Nanobody variants against a flavodoxin-like protein from Veillonellaceae

A site built from loops and helices and crowded with arginines poses an awkward chemical problem. Each arginine offers a positive charge, several hydrogen-bond donors and a surface to pack against, but it is also flexible and comfortable in water. The target here, a flavodoxin-like domain-containing protein from Veillonellaceae, presented such a site, with glutamates and aromatic rings mixed in.

Target sequence: MKSLVLWSSRTGNTKAVAEAIFEALPGEKEIMEEGREGNDLSSYDLVFVGFWGYRRGADPLAQKTLSSLFGKHVAIYATAGTWPDSEAAKMYLANAAALLPEDATCLGTFLCQGRVNSFHQKKLAGLAQETAHEMTPERLARLEEAEKHPNEEDFARAKAWAKEMADLAAGD

Starting nanobody (VHH, 116 residues): QLQLVESGGGLVQAGGSMRLSCAASGSIIFDYSGWHRQAPGKQRELVAAIDDDDTYYDDSVKGRFTISRDNTKNTVYLQMNSLKVEDTAVYYCARLEEDDDDKAYWGQGTQVTVSS

This is the structural model for those sequences.
């Protein structure tokens, strides 16, 4: 069994999750940024594809990656500012999986929160109090929680999920 | 490039009604659209918002103001009824792009003046 971990990341959130997945995987494995893998994936039995959330789906680089995985066993993971059990989270993952070729197999999906860069930059600039009056209480709570992610608990969940995906790929 | 075009402000007597509109040029999809206001000498404050499918209203406007949107026109509206002198402010449209970064766009503001 040989695994490939691909990541697409704007602010480092998804790359950090990719690194946790890579660490946990058994056997022969490689990790690289999407677009660097080349055209010949025949040596890989399992491909992890990571994305950051964009318009209720995968980011543009990951869209290209997902649509190119003919005949592969694929595990999809993501980071986004939304709550992990929300309808928005479900839409992110479902829309990404729908980009896979018909002959590809999606073994599973994973999503955790990641800090939202625009809100993070405002906090670094000391503008958090001014910003709080300009948000709904529900959005502020979500963004404040997202600031704590990805964290060690997310990494532990991603590692456990990665092992499950490897077991599924090996049993197939 | 992207511009938010606000319209509908002006002068109205107390008890009157007014409707604000905020149209976005281009094809950007927004997951948050809101109306904010700033009275002289006060902080800008959120008045009403649509965040995904949820609506929010500040307590001072509940029952009087209604936010709505038309995604086919990429426009958000604020219907203001039973206006009070205290509603006098510059009203700003703010919309956040539907992505992981929540990039924000702000209108130039429109004056609403409620006379007694």

All the structures and outcomes below were computed, and none was tested in the laboratory. Residues are numbered sequentially along each chain, without an antibody numbering scheme. Each step edited the best nanobody so far, called the reference, and was compared with it.

1. The edits were I to Q at position 28 in CDR1 and D to W at position 51 in CDR2. I28 had grazed target R55, while D51 had lightly touched target T136 and R139. The variant came out behind in the prediction and was dropped. It had no reliable pose from which to read contacts. A bulky indole may have fitted poorly in place of a small acid, but the two edits could not be separated.

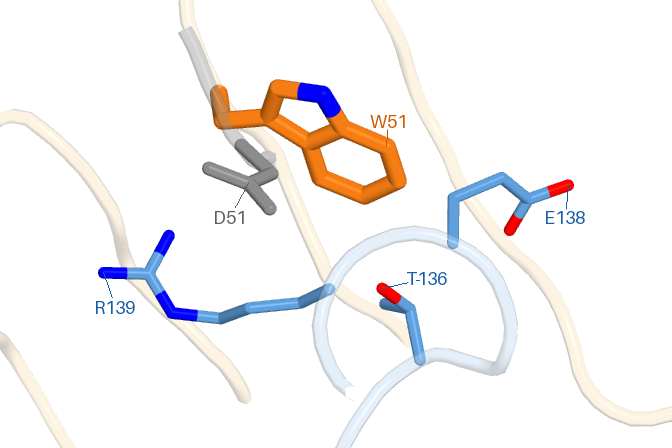
D to W at position 51, laid onto the reference pose near target T136, E138 and R139, with the old side chain gray, the new one orange and target residues blue. Each close-up shows one of several predicted models, with close polar atoms joined by dashes; some don't hold up in repeat predictions, and the text doesn't count them.

2. Both edits fell in CDR1: S to G at position 27 and I to L at position 28. S27 had no consistent partner, and I28 only brushed target R55. Together they were predicted to be damaging, so the reference stayed. The variant could not be placed with confidence. Such sparse original contacts did not explain the result, though added flexibility and altered branching might have changed the loop's shape.

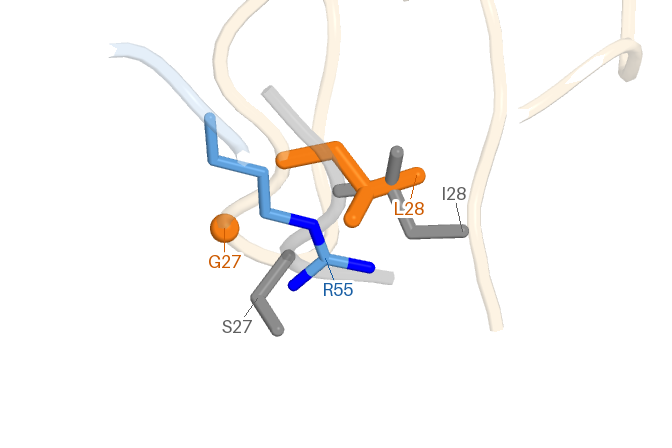
S to G at position 27 and I to L at position 28, with target R55.

3. The single edit was E to D at position 98 in CDR3, where the glutamate had formed a salt bridge with target R56. This came out behind in the prediction and was not kept. No dependable binding arrangement emerged. Aspartate has the same charge but is one methylene shorter, which suggested that reach or geometry mattered here.

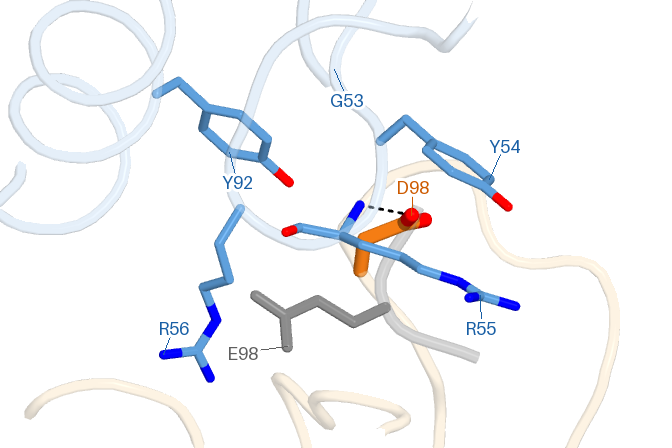
E to D at position 98, with target G53, Y54, R55, R56 and Y92.

4. Next was L to W at position 96 in CDR3, where the leucine had rested against target R139. The edit was predicted to be tolerated, about level with the reference, which remained in place. W96 lay against the same arginine. Elsewhere, binder D100 gained a hydrogen bond between its backbone and that of target N117, while binder D51 came near the similarly charged target E138. The larger ring apparently fitted without offering a net benefit.

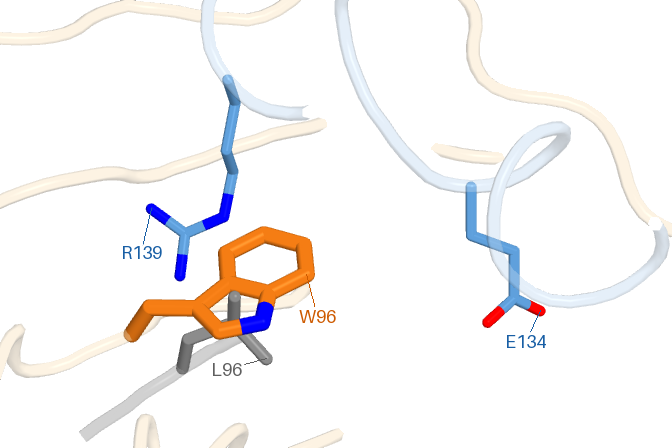
L to W at position 96, with target E134 and R139.

5. This step combined E to D at position 97 with E to Y at position 98. These CDR3 glutamates had made salt bridges with target R55 and R56, respectively. The pair was predicted to be damaging and was set aside. Its pose was too uncertain to interpret. Shortening one acid and removing its neighbour could have disrupted both bridges, but this step alone could not assign the cost.

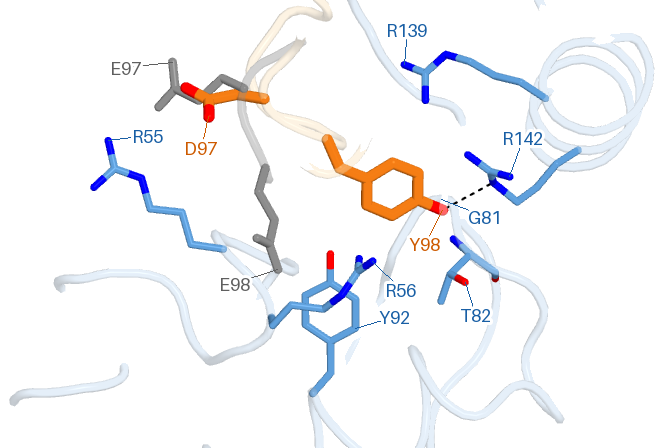
E to D at position 97 and E to Y at position 98, with target residues including R55, R56, Y92, R139 and R142.

6. In CDR2, the edits were D to N at position 52 and Y to R at position 56. D52 had formed a salt bridge with target R56, and binder Y56 had lain across target T136 and P137. The variant came out behind in the prediction and was discarded. It lacked a convincing pose. Losing the charge pair, or replacing a packing ring with a positive side chain, were both plausible causes.

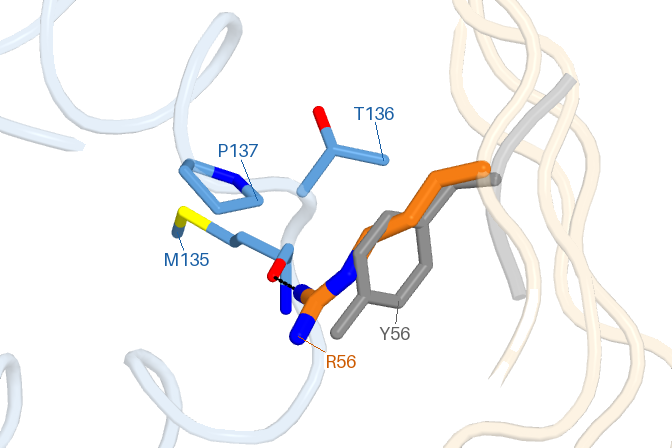
Y to R at position 56, with target M135, T136 and P137.

7. CDR1 received D to R at position 31 and Y to R at position 32. D31 had made glancing contact with target R56, and Y32 had leaned on target R139. These edits were predicted to be damaging, leaving the reference unchanged. No trustworthy complex was modelled. Repulsion between the new arginines and those of the target was a reasonable guess, as was the loss of the tyrosine's packing.

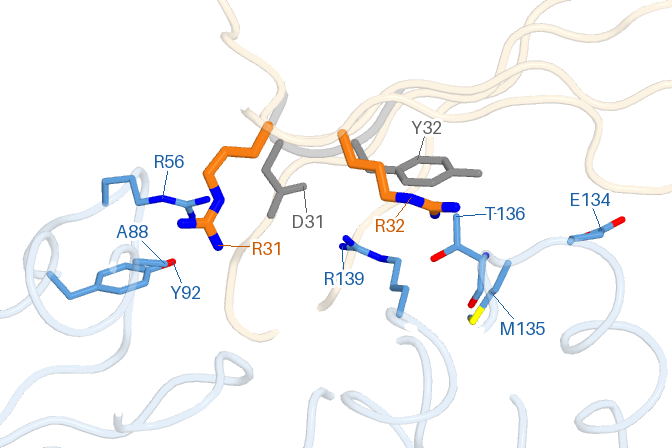
D to R at position 31 and Y to R at position 32, laid onto the reference pose with target residues including R56, E134 and R139.

8. Here E to Y at position 98 was made alone, replacing the acid that had paired with target R56. It came out ahead in the prediction and became the reference. Y98 packed against target R142 and made a backbone hydrogen bond to target Y92, while binder D100 gained a backbone-to-backbone bond with target N117. A broad ring against an arginine may have served better than the salt bridge. In hindsight, this implicated the shortened acid at position 97 in step 5.

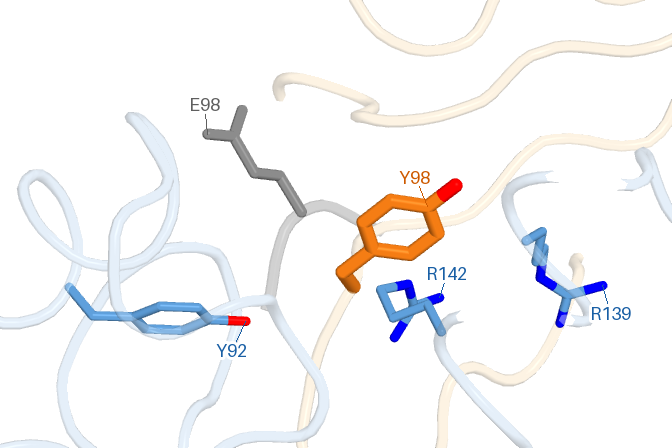
E to Y at position 98, with the old binder laid onto the new pose near target Y92, R139 and R142.

9. The edit was D to G at position 102 in CDR3. The aspartate had sat against target V116 and formed a salt bridge with target R139. The change was predicted to be severely damaging and was not carried forward. The nanobody's placement became uncertain. Glycine offers neither charge nor side-chain packing, and it may also have loosened the loop.

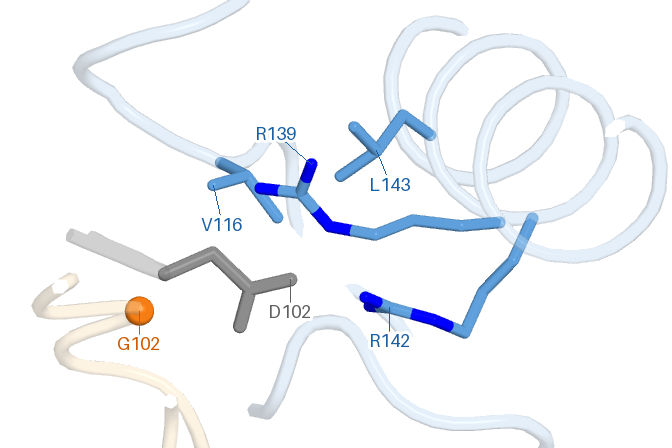
D to G at position 102, laid onto the reference pose with target V116, R139, R142 and L143.

10. This step paired I to V at position 29 in CDR1 with L to I at position 96. I29 had no stable target contact, and L96 by now only skimmed target R139. The combination was predicted to be advantageous and became the reference. V29 settled against target R56, while I96 remained in marginal contact with R139. Binder E97 exchanged its salt bridge to target R55 for a hydrogen bond to that residue's backbone. The new valine contact may have helped, although neither edit was tested alone.

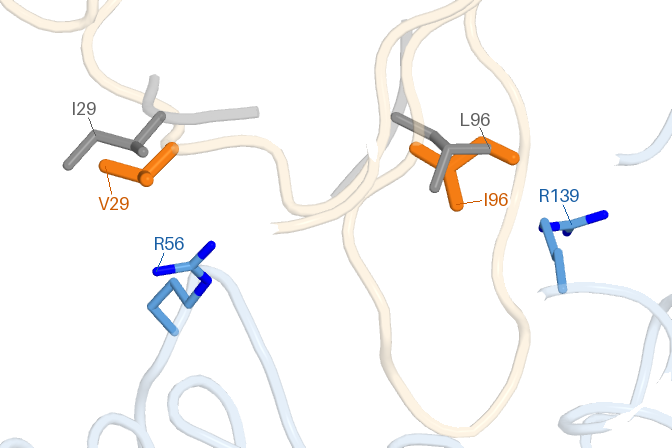
I to V at position 29 and L to I at position 96, with target R56 and R139.

11. The edit was D to T at position 102. In this reference, D102 touched target V116 and bridged to both R139 and R142 of the target. The variant came out far behind in the prediction and was dropped. It yielded no reliable pose. Threonine retains a small polar side chain yet fared poorly, as glycine had, pointing to the carboxylate as the likely requirement.

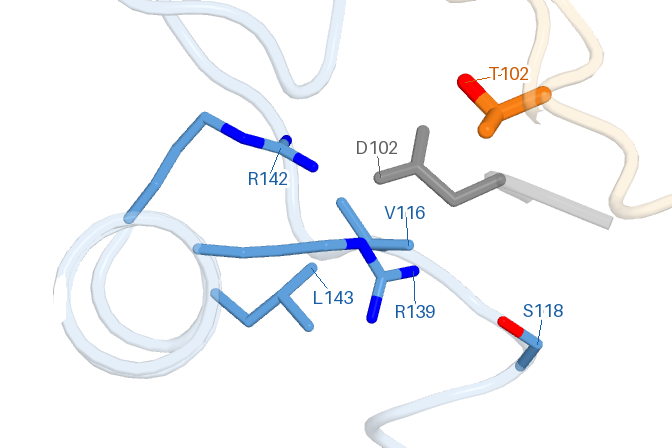
D to T at position 102, laid onto the reference pose with target V116, S118, R139, R142 and L143.

12. The edits were F to D at position 30 in CDR1 and D to G at position 53 in CDR2. F30 had just reached target R56, and D53 had no regular partner. This variant came out ahead in the prediction and took over as the reference. Neither new residue held a steady target contact. Elsewhere, binder V29 gained packing against target R55, and binder D51 gained a salt bridge to target R142 while approaching the negative target E138. Binder I28 lost its packing on R55, E97 its hydrogen bond to that arginine's backbone, and Y98 its packing on R142. The benefit was perhaps indirect, through loop rearrangement, but this mixed exchange did not clearly explain it.

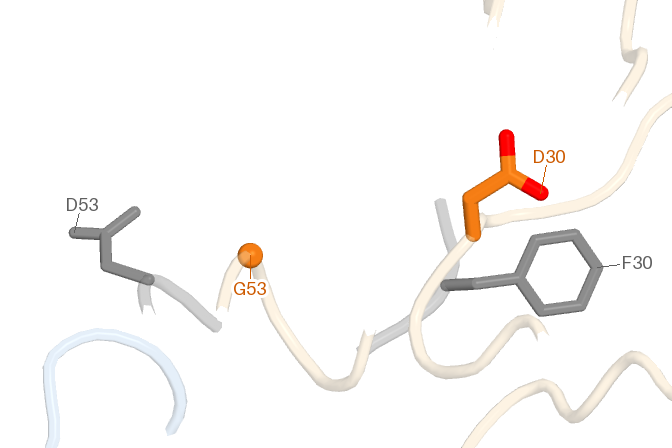
F to D at position 30 and D to G at position 53, with no target residue close enough to be drawn.

13. This step made V to I at position 29 and Y to E at position 98. V29 had rested on target R55, while Y98 had packed against target R139 and hydrogen-bonded to both it and R142. The pair was predicted to be strongly damaging and was not kept. I29 had no lasting contact, and binder R44 lost its packing on target E134. E98 formed salt bridges with target R56 and R139, plus a backbone hydrogen bond to target Y92. Those charge pairs apparently did not make up for the lost packing.

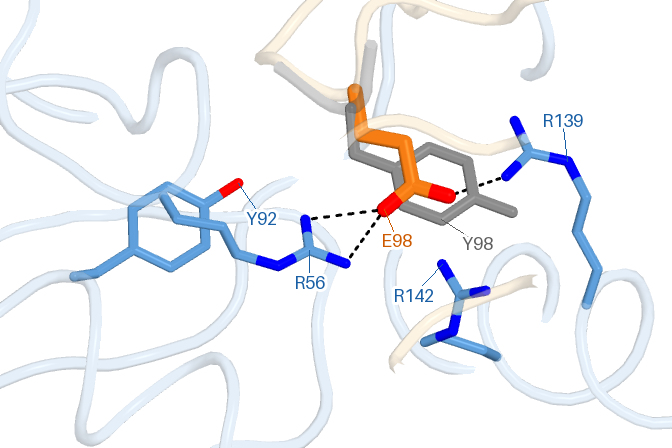
Y to E at position 98, with target R56, Y92, R139 and R142.

14. Here S to P at position 27 accompanied Y to E at position 98. S27 had lightly touched target R55, and Y98 had engaged target R139 and R142. The variant came out far behind in the prediction, and the reference stood. P27 found no steady partner, while E98 bridged to target R56, R139 and R142 and made the backbone bond to Y92. Binder D30 gained a backbone hydrogen bond to target R56 and I96 packed on R139, but binder R44 and E97 lost packing against target E134 and R55, respectively. The edit shared with step 13 was the natural suspect.

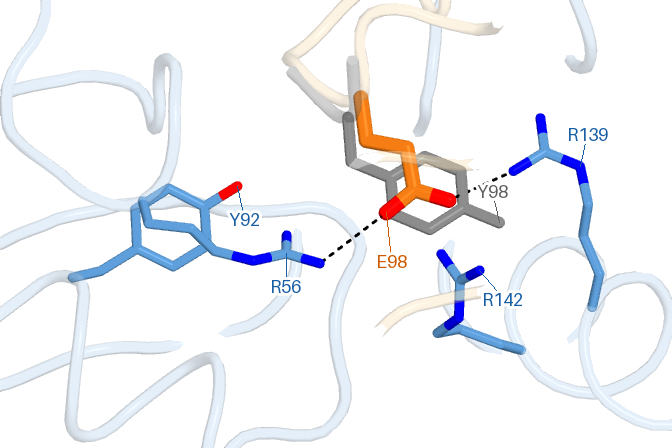
Y to E at position 98, shown among target R56, Y92, R139 and R142.

15. The sole edit was Y to E at position 98, replacing the side chain that lay on target R139 and hydrogen-bonded to it and R142. It was predicted to be severely damaging and was rejected. E98 made salt bridges with target R56 and R142 and the backbone bond to Y92. Binder D51 no longer sat near target E138, and binder E97 lost its packing on target R55. This edit alone was thus enough for a large setback, probably because tyrosine supplied both a packing face and hydrogen bonding, a combination that charge could not replace.

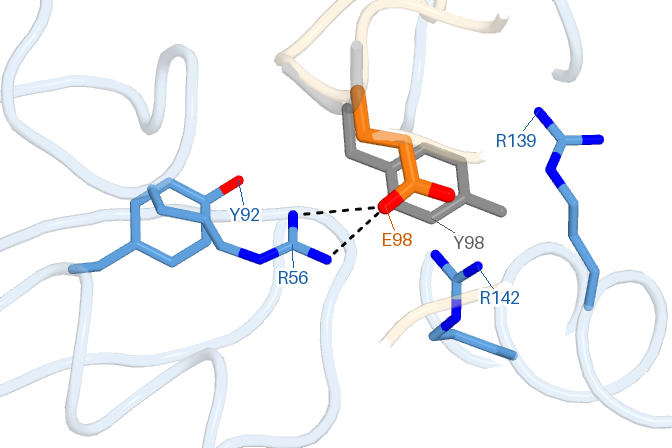
Y to E at position 98 as a single edit, with target R56, Y92, R139 and R142.

The best design overall was the variant from step 12, which came out far ahead of the start in the prediction and had a confidently modelled interface. It carried I to V at position 29, F to D at position 30, D to G at position 53, L to I at position 96 and E to Y at position 98.

Final sequence: QLQLVESGGGLVQAGGSMRLSCAASGSIVDDYSGWHRQAPGKQRELVAAIDDGDTYYDDSVKGRFTISRDNTKNTVYLQMNSLKVEDTAVYYCARIEYDDDDKAYWGQGTQVTVSS

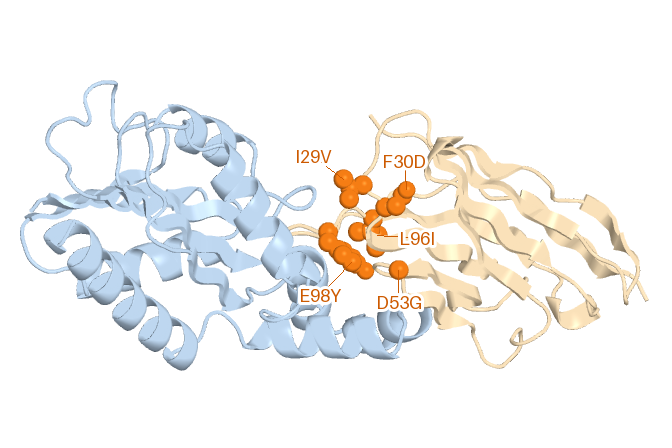
The whole final complex, with the target pale blue, the binder pale orange and the side chains that differ from the start as orange spheres.

Against this target, the predictions favored an acidic CDR3 with a tyrosine at position 98, placed against target R139 and R142. The best-supported acids were D102, which paired with target R139, and a full-length glutamate at position 97, which reached target R55. In the final model, binder D99 and D100 also engaged target R10 and W52, D101 hydrogen-bonded to target N117 and S118, and D51 paired with target R142. Binder D31 and D52 held target R56.

Modelled packing came from binder V29 on target R55, Y32 on target R139, and Y56 on target T136 and P137. Framework residues H36, Q43, R44 and L46 covered target H133 through T136, although they, like positions 99 to 101, were never varied. Position 96 accepted different hydrophobic side chains.

The predictions disfavored removing the carboxylate at position 102, shortening the acid at 97, or placing an acid at 98. With less certainty, since the edits came in pairs, they also argued against arginines at binder positions 31, 32 and 56, tryptophan at 51, and replacing I28. Overall, they favored meeting this target's arginines with both well-placed acids and aromatic packing.